Tuning a nanobody against the putative methyltransferase YdaC

The site considered here on YdaC, a putative methyltransferase from Ktedonobacteraceae, poses a problem of mixed chemistry. Its helices offer leucines beside a charged lysine, its strands carry glutamines and a histidine, and its loops hold prolines and phenylalanines. A binder has to cover greasy surface while leaving the polar groups either a partner or access to water.

The target sequence, which may be one domain of the protein, is: MINDNLFAHPRGILGRLGGQIMARSNRPLYEWTFSLLPIRSGESVLEVGFGAGEAIHMLTHRTQADQVVGIDASTQMLRLAKRRNATALLSGRAQLHQGYAEKLPFPENTFHVAFAINSVQIWADRKAAILELWRVLRPEGILALTFQPRHIKSELDFKAISDQLVFDLTQTGFSDVNLQIKPHKAANILCALGHK

The starting nanobody (VHH) is: QVQLQESGGGLVQAGGSLRLSCAASGTVVGILQVGWYRQAPGKERELVASITGLGITNYADSVKGRFTISRDNAKNTVYLQMNSLKPEDTAVYYCAVDLVITRWRTDEADYWGQGTQVTVSS

Backbone model:
Amino acid sequence: MINDNLFAHPRGILGRLGGQIMARSNRPLYEWTFSLLPIRSGESVLEVGFGAGEAIHMLTHRTQADQVVGIDASTQMLRLAKRRNATALLSGRAQLHQGYAEKLPFPENTFHVAFAINSVQIWADRKAAILELWRVLRPEGILALTFQPRHIKSELDFKAISDQLVFDLTQTGFSDVNLQIKPHKAANILCALGHK
Amino acid sequence: QVQLQESGGGLVQAGGSLRLSCAASGTVVGILQVGWYRQAPGKERELVASITGLGITNYADSVKGRFTISRDNAKNTVYLQMNSLKPEDTAVYYCAVDLVITRWRTDEADYWGQGTQVTVSS
């Protein structure tokens, strides 16, 4: 049985002040997620659901990753991310794609690291998206799924969400699957990690 | 900073062929989405063909099977091979670069060349 109801799209978060609030409020999530990821010189990194492109910008300015690639379904977000990342896009250090997590336009075994922040709840088919992420990761590549479920107040429901993500990664074939939790006053933050 | 220079246009008889070139500087055409657009007198500009950094190509229905978009990353150049040309292909052809890679779109690109005239006589 799958508890997909707990991943329901949080209408309040996406509806309030739009992408500006989401972009500003997500910086701590990006910082924490990057602290969990081994992003090395010469490596290629994928972000699914890049929003206004803040994480892309941070990666191109703070890491030695050779290629920083993003994909997002929203044409509005692509427009914002394009402005923020214009220099990296022009030089080819970054690429931004319009598309969906369930069908990534990348070859298998492409990326050393893939991550998504506050995106799993939006995916139409979470299992298909996770399978695509496994496909595009290189052997020994790492996946991080970070999620702050602001609408969940119960510890039992939070555990159900985190357990489901760990299960989905494991069932897809990721190894060394583990869960990291960061306390937060508004809602705790989880990150499900897996290796290919 | 970004410059796109089209060449290869001219006058050709119906049924003939032309190859357009778009040489780029200030950007990397092998990474971005590059498109060829055309605009006939009194008509709106339309996307003819595009190619992404992953090599995915798209064509307008009116040119499918006759035109081929390709690129040479070493020369930072994109080409449009136009075969079996028809008088209705007569237009100014523009090379354009989009900083993001999207599915087929007819709206906009971020940087544009000056255009090259293609005239197909009957």

Residues are numbered sequentially along each chain, not by an antibody scheme. All structures and outcomes here are computed predictions that have not been verified by measurement.

At the start, the binder's CDR3 loop supplies most of the interface. Its Ile101 forms backbone hydrogen bonds with target Leu96 and Gln98, its Leu99, Val100 and Tyr111 lie against the target's helical surface, and its Asp110 forms a salt bridge with target Lys82. Ile31 in CDR1 and Leu54 in CDR2 add further packing. Each variant is made from the running best, initially this design, and compared with it.

For Leu32 to Lys with Thr102 to Gly, the predicted effect on binding is strongly unfavorable. Beforehand, binder Leu32 grazes target Leu89 and binder Thr102 rests on target Gln98. The variant has no reliable placement, so its contacts are unknown. A charge near a leucine or a more flexible CDR3 could each be costly, and neither mutation is kept.

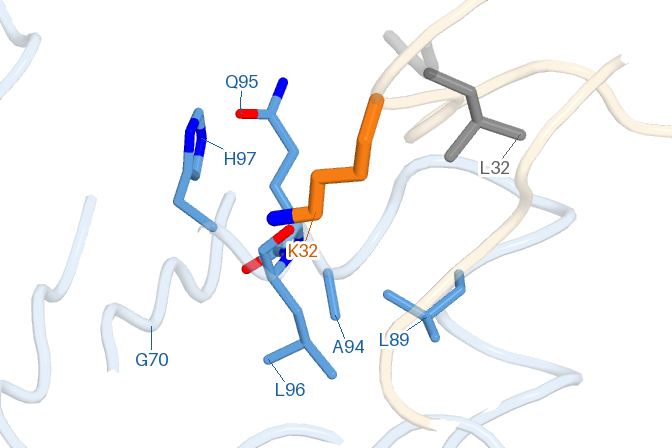
Leu32 to Lys, laid onto the earlier pose, with the old side chain gray, the new one orange and target residues, including Leu89 and Gln95, blue. Only one of the repeated predictions is pictured each time, with dashes for its possible hydrogen bonds; the discussion ignores those that don't recur across predictions.

Under Leu32 to Lys with Glu108 to Asn, predicted affinity falls steeply. Binder Glu108 has no lasting contact to lose, and again the variant cannot be placed with any certainty. The shared lysine is the natural suspect, although it is never tested alone.

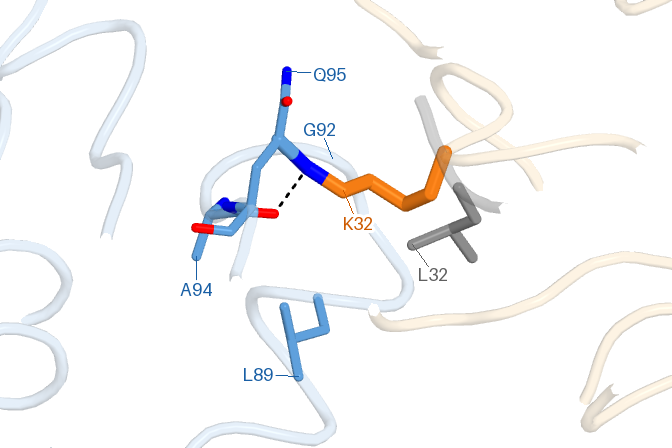
Leu32 to Lys near target Leu89, Gly92, Ala94 and Gln95.

Thr102 to Tyr with Tyr111 to Val is predicted to destabilize the complex. The original binder residues lie against target Gln98 and Leu90, respectively, and no dependable arrangement emerges for their replacements. The pair adds bulk at one contact and removes it at another, and either might disturb the fit.

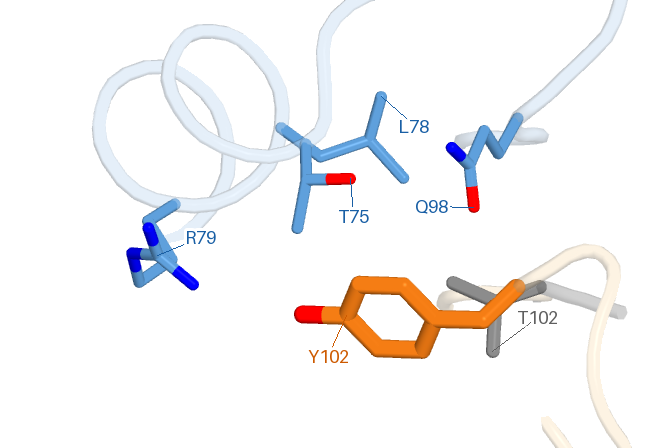
Thr102 to Tyr near target Thr75, Leu78, Arg79 and Gln98.

For Val100 to Trp, the computed effect on binding is very unfavorable. The binder's valine nestles among target Leu78, Lys82 and Leu96, whereas the tryptophan variant finds no clear position. A double ring is probably too large here, right beside the backbone hydrogen bonds of binder Ile101.

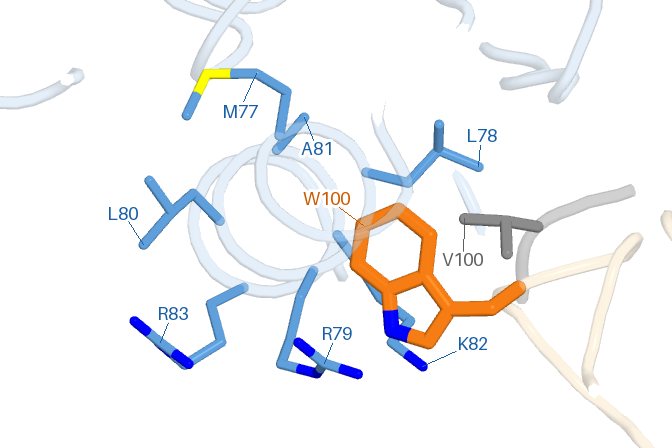
Val100 to Trp, laid onto the earlier pose, beside target residues Met77 to Arg83.

Under Arg105 to Trp, modelled affinity hardly moves. The arginine, in CDR3, only brushes target Thr75 and Gln98, and the tryptophan makes no persistent contact. A large hydrophobic group presumably offers little unless it has a surface to lie on. The starting design remains the running best.

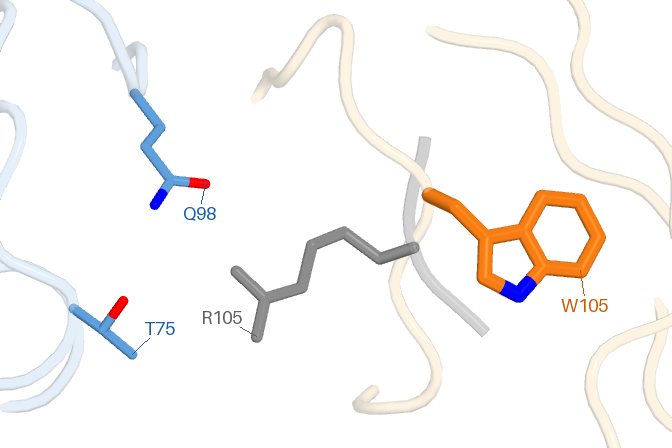
Arg105 to Trp with target Thr75 and Gln98.

Ile101 to Val with Thr102 to Gly is expected to make the complex less stable. Besides pairing its backbone with the target strand, binder Ile101 leans on target His97, while its neighbor covers target Gln98. The variant's placement is uncertain. Both side chains shrink and glycine frees the backbone, which may loosen this segment.

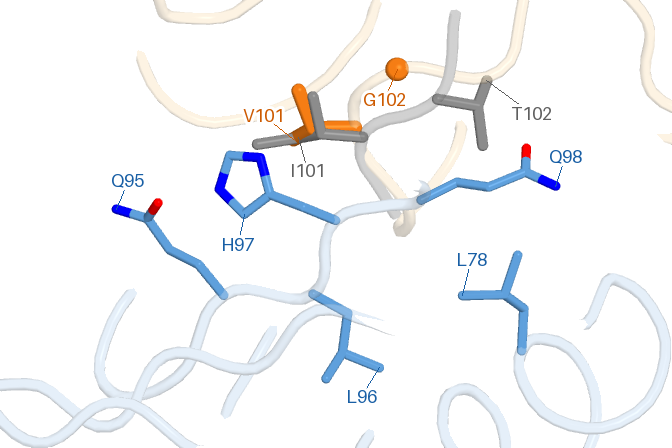
Ile101 to Val and Thr102 to Gly beside target Leu78 and Gln95 to Gln98.

For Ile31 to Thr with Arg103 to Pro, the predicted effect on binding is strongly favorable. Binder Ile31 touches target Gly92 and Gln95, and the smaller, more polar threonine keeps the Gly92 contact. In CDR3, proline settles against target Gln98, which the arginine only skims, and elsewhere binder Val28 gains a contact with target Ser91.

Proline restricts the backbone and may hold CDR3 in a suitable shape, while threonine may better suit its partly polar surroundings. Neither can be credited alone. Both mutations are carried forward in the new running best.

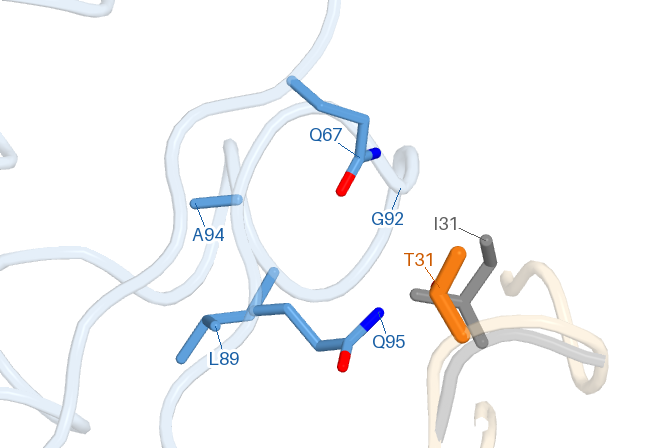
Ile31 to Thr among target Gln67, Leu89, Gly92, Ala94 and Gln95.

Under Leu32 to Asn with Tyr111 to Leu, computed affinity drops sharply. In the running best, binder Leu32 sits against target Leu89, a contact that asparagine loses, while the leucine at binder position 111 still reaches target Leu90. The whole nanobody shifts. Its Asp98 and Glu108 gain salt bridges with target Lys82, and its Trp104 meets target Gln98.

In exchange, binder Val28 loses its backbone hydrogen bond to target Leu90 and its contact with Ser91, and binder Thr31 leaves target Gly92. New salt bridges apparently do not make up for a dislodged CDR1.

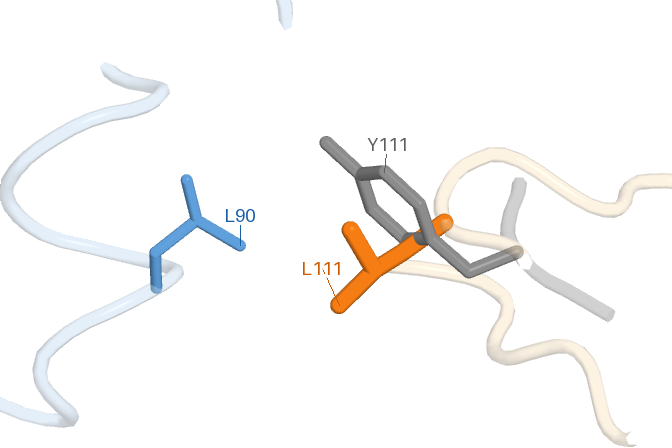
Tyr111 to Leu beside target Leu90.

Tyr111 to Asn destabilizes the modelled complex. The binder's tyrosine covers target Leu90, but asparagine holds no steady contact. This single mutation suggests that the packing is useful and that a short polar side chain cannot supply it.

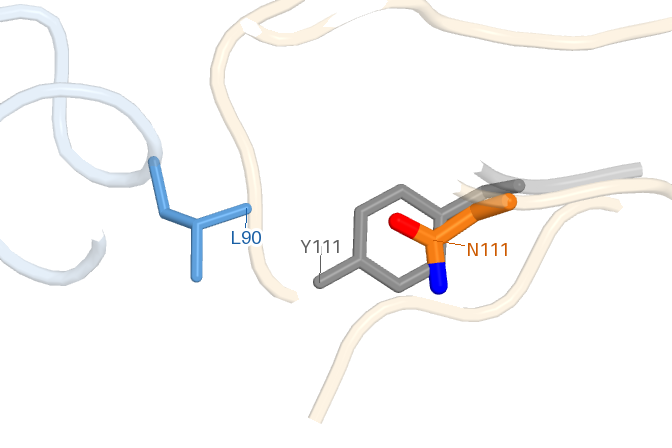
Tyr111 to Asn with target Leu90.

For Gly26 to Trp, the expected effect on binding is very unfavorable. This CDR1 glycine lies just within reach of target Leu90. Tryptophan gains no stable contact, and binder Leu54 loses its contact with target Pro105. Glycine permits backbone shapes that other residues resist, so replacing it may distort the loop, though the contacts alone do not explain so large a loss.

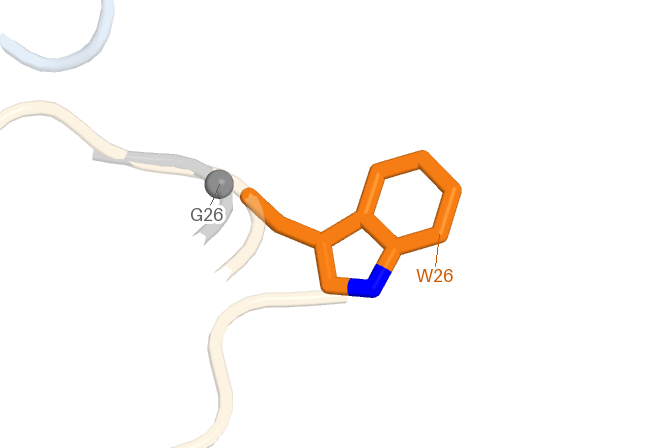
Gly26 to Trp, with no target residue close enough to be drawn.

Under Leu54 to Phe, predicted affinity rises. The CDR2 leucine contacts target His97, Pro105 and Phe106. Phenylalanine keeps His97 and Phe106 and extends to target Val69, Gln95, Pro107, Thr110 and Phe111, while binder Ile56 takes over the contact with Pro105. The broad, flat ring probably fills this largely hydrophobic, partly aromatic patch more completely. Phe54 joins Thr31 and Pro103 in the running best.

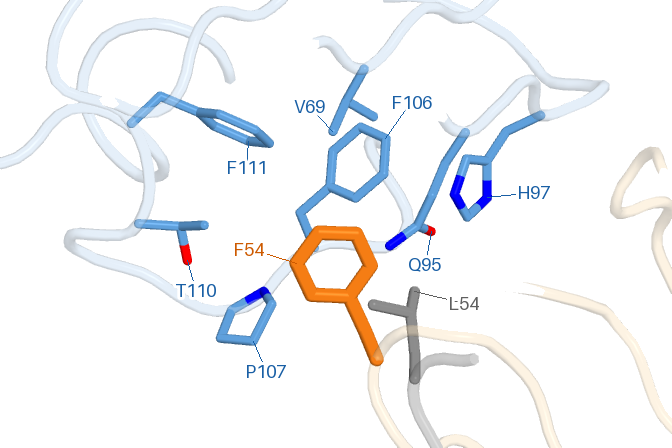
Leu54 to Phe among target residues including Val69, His97, Phe106 and Phe111.

Thr31 to Ser with Asp98 to Phe is predicted to weaken the complex. In the running best, binder Thr31 touches both Gly92 and Gln95 of the target, and serine, lacking the methyl group, retains only Gln95. Binder Asp98 has a marginal contact with target Lys82, and phenylalanine finds no steady partner. Reduced packing or the loss of a negative charge near the lysine could be responsible.

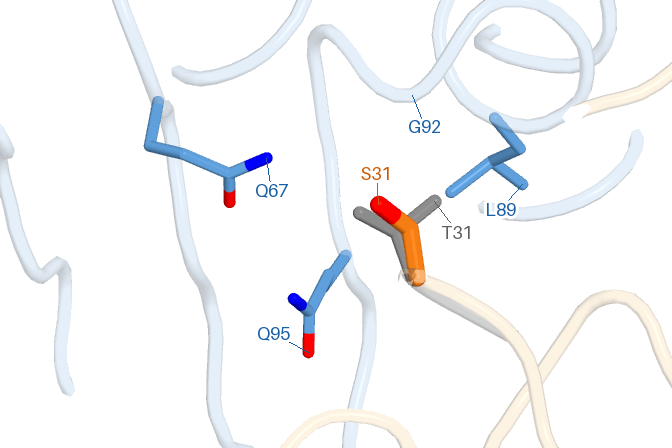
Thr31 to Ser near target Gln67, Leu89, Gly92 and Gln95.

For Gly53 to Gln with Asp110 to Gly, the modelled effect on binding is strongly unfavorable. Binder Gly53 grazes target Gln95, and binder Asp110 pairs with target Lys82. The variant has no trustworthy placement. Glycine cannot form that salt bridge, and glutamine may crowd the binder's neighboring Phe54, but these effects cannot be separated.

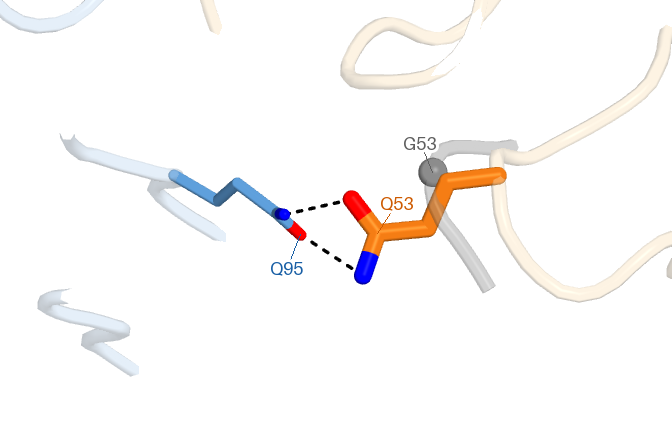
Gly53 to Gln beside target Gln95.

Under Val28 to Thr with Phe54 to Ser, expected affinity falls a long way. Binder Thr28 preserves the backbone hydrogen bond with target Leu90 but loses valine's contact with Ser91. Binder Ser54 gives up the ring's contacts and merely brushes target Pro105, which binder Ile56 no longer covers. Vacating the hydrophobic patch is a plausible cause, although the CDR1 mutation may contribute.

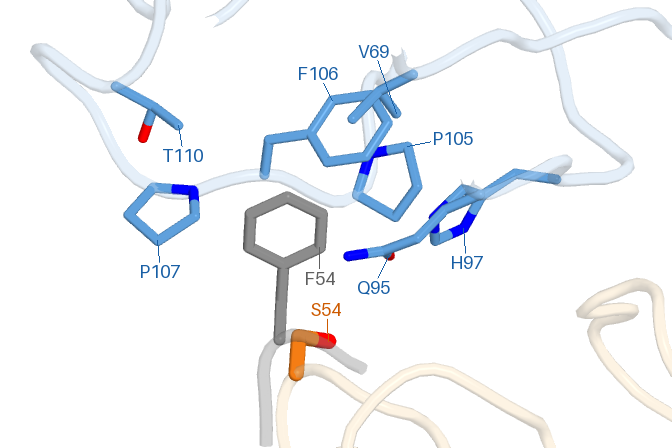
Phe54 to Ser with target residues including Val69, His97, Pro105 and Phe106.

Ile101 to Leu greatly destabilizes the computed complex. Both binder residues form backbone hydrogen bonds with target Leu96 and Gln98 and rest on His97, so the contacts do not explain the result. One possibility is that isoleucine, which branches next to the backbone, better supports the extended shape needed to pair with a strand.

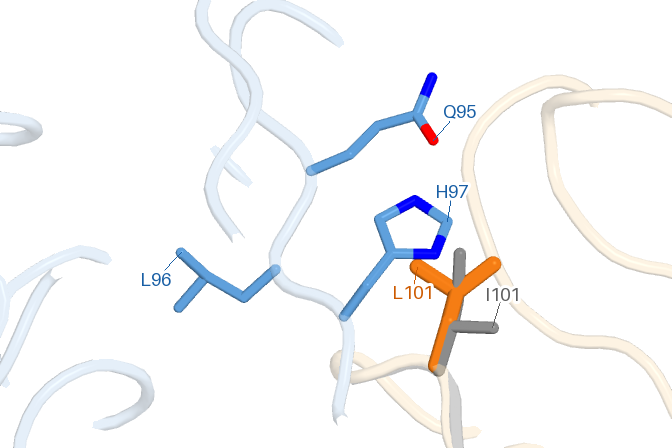
Ile101 to Leu beside target Gln95, Leu96 and His97.

For Thr31 to Ser with Phe54 to Ser, the predicted effect on binding is very unfavorable. At binder position 31, packing against target Gly92 and Gln95 fades to glancing contact with these and Leu89. Ser54 holds none of the ring's contacts, and binder Ile56 leaves target Pro105, although binder Val2 gains a contact with target Leu90. Both variants carrying Ser54 fare poorly, consistent with a need for hydrophobic bulk there.

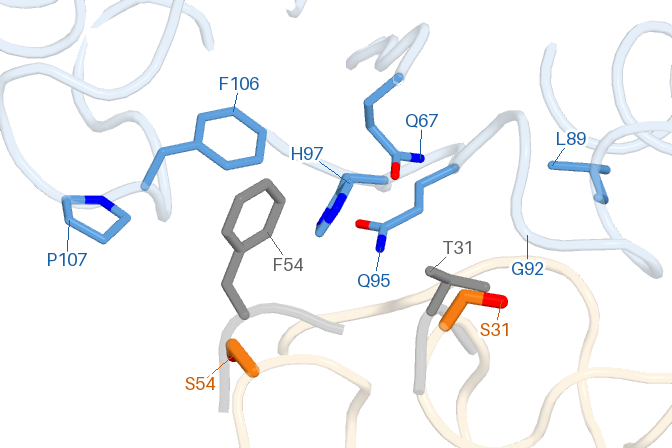
Phe54 to Ser and Thr31 to Ser with target residues including Gly92, Gln95, His97 and Phe106.

Under Ile101 to Met, modelled affinity moves downward. Methionine keeps the backbone hydrogen bonds to target Leu96 and Gln98 and the contact with His97, and it also reaches target Gln95. Again the contacts do not account for the loss. Like leucine, methionine lacks isoleucine's branch near the backbone, and its flexibility may let it adapt somewhat better than leucine does.

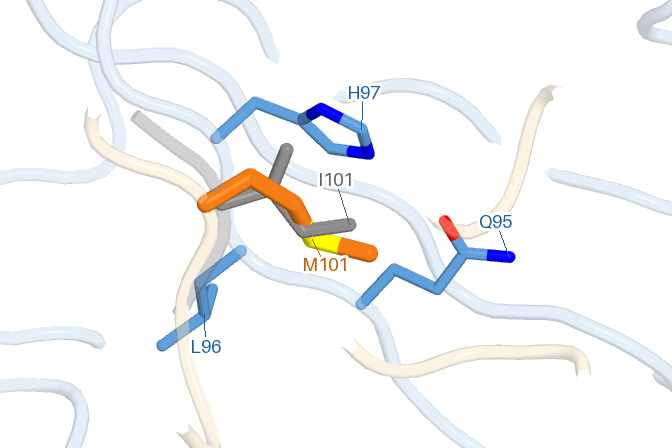
Ile101 to Met beside target Gln95, Leu96 and His97.

The best design overall carries Ile31 to Thr, Leu54 to Phe and Arg103 to Pro. It has a well-defined modelled interface and is predicted to bind far better than the start.

Its sequence is: QVQLQESGGGLVQAGGSLRLSCAASGTVVGTLQVGWYRQAPGKERELVASITGFGITNYADSVKGRFTISRDNAKNTVYLQMNSLKPEDTAVYYCAVDLVITPWRTDEADYWGQGTQVTVSS

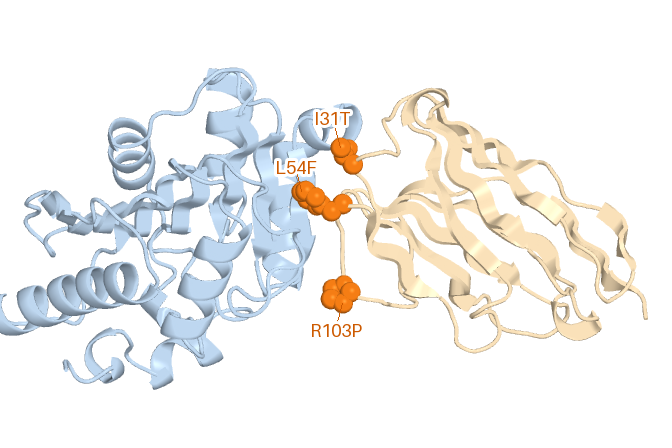
The whole final complex, with the target pale blue, the binder pale orange and the side chains that differ from the start as orange spheres.

Against this target, the predictions favor a CDR3 whose backbone pairs with target Leu96 and Gln98, with isoleucine at binder position 101 and a compact valine at 100. Binder Thr102 and Pro103 cover target Gln98. Along the helical surface, the favored design sets its Leu99 and Tyr111 against target Leu90 and its acidic Asp110 against target Lys82.

In CDR2, the predictions favor an aromatic ring at position 54, facing target Val69, His97, Phe106 and Phe111. In CDR1, they favor keeping Gly26, a hydrophobic Leu32, and the hydrogen bonds from Thr27 and Val28 to the backbone of target Leu90. The gain from binder Thr31 and Pro103 is supported only for the pair.

The predictions argue against tryptophan at binder position 26 or 100, leucine or methionine at 101, and asparagine at 111. Less directly, because these mutations come in pairs, they also disfavor polar side chains at 32, serine at 31 or 54, and glycine at 102 or 110.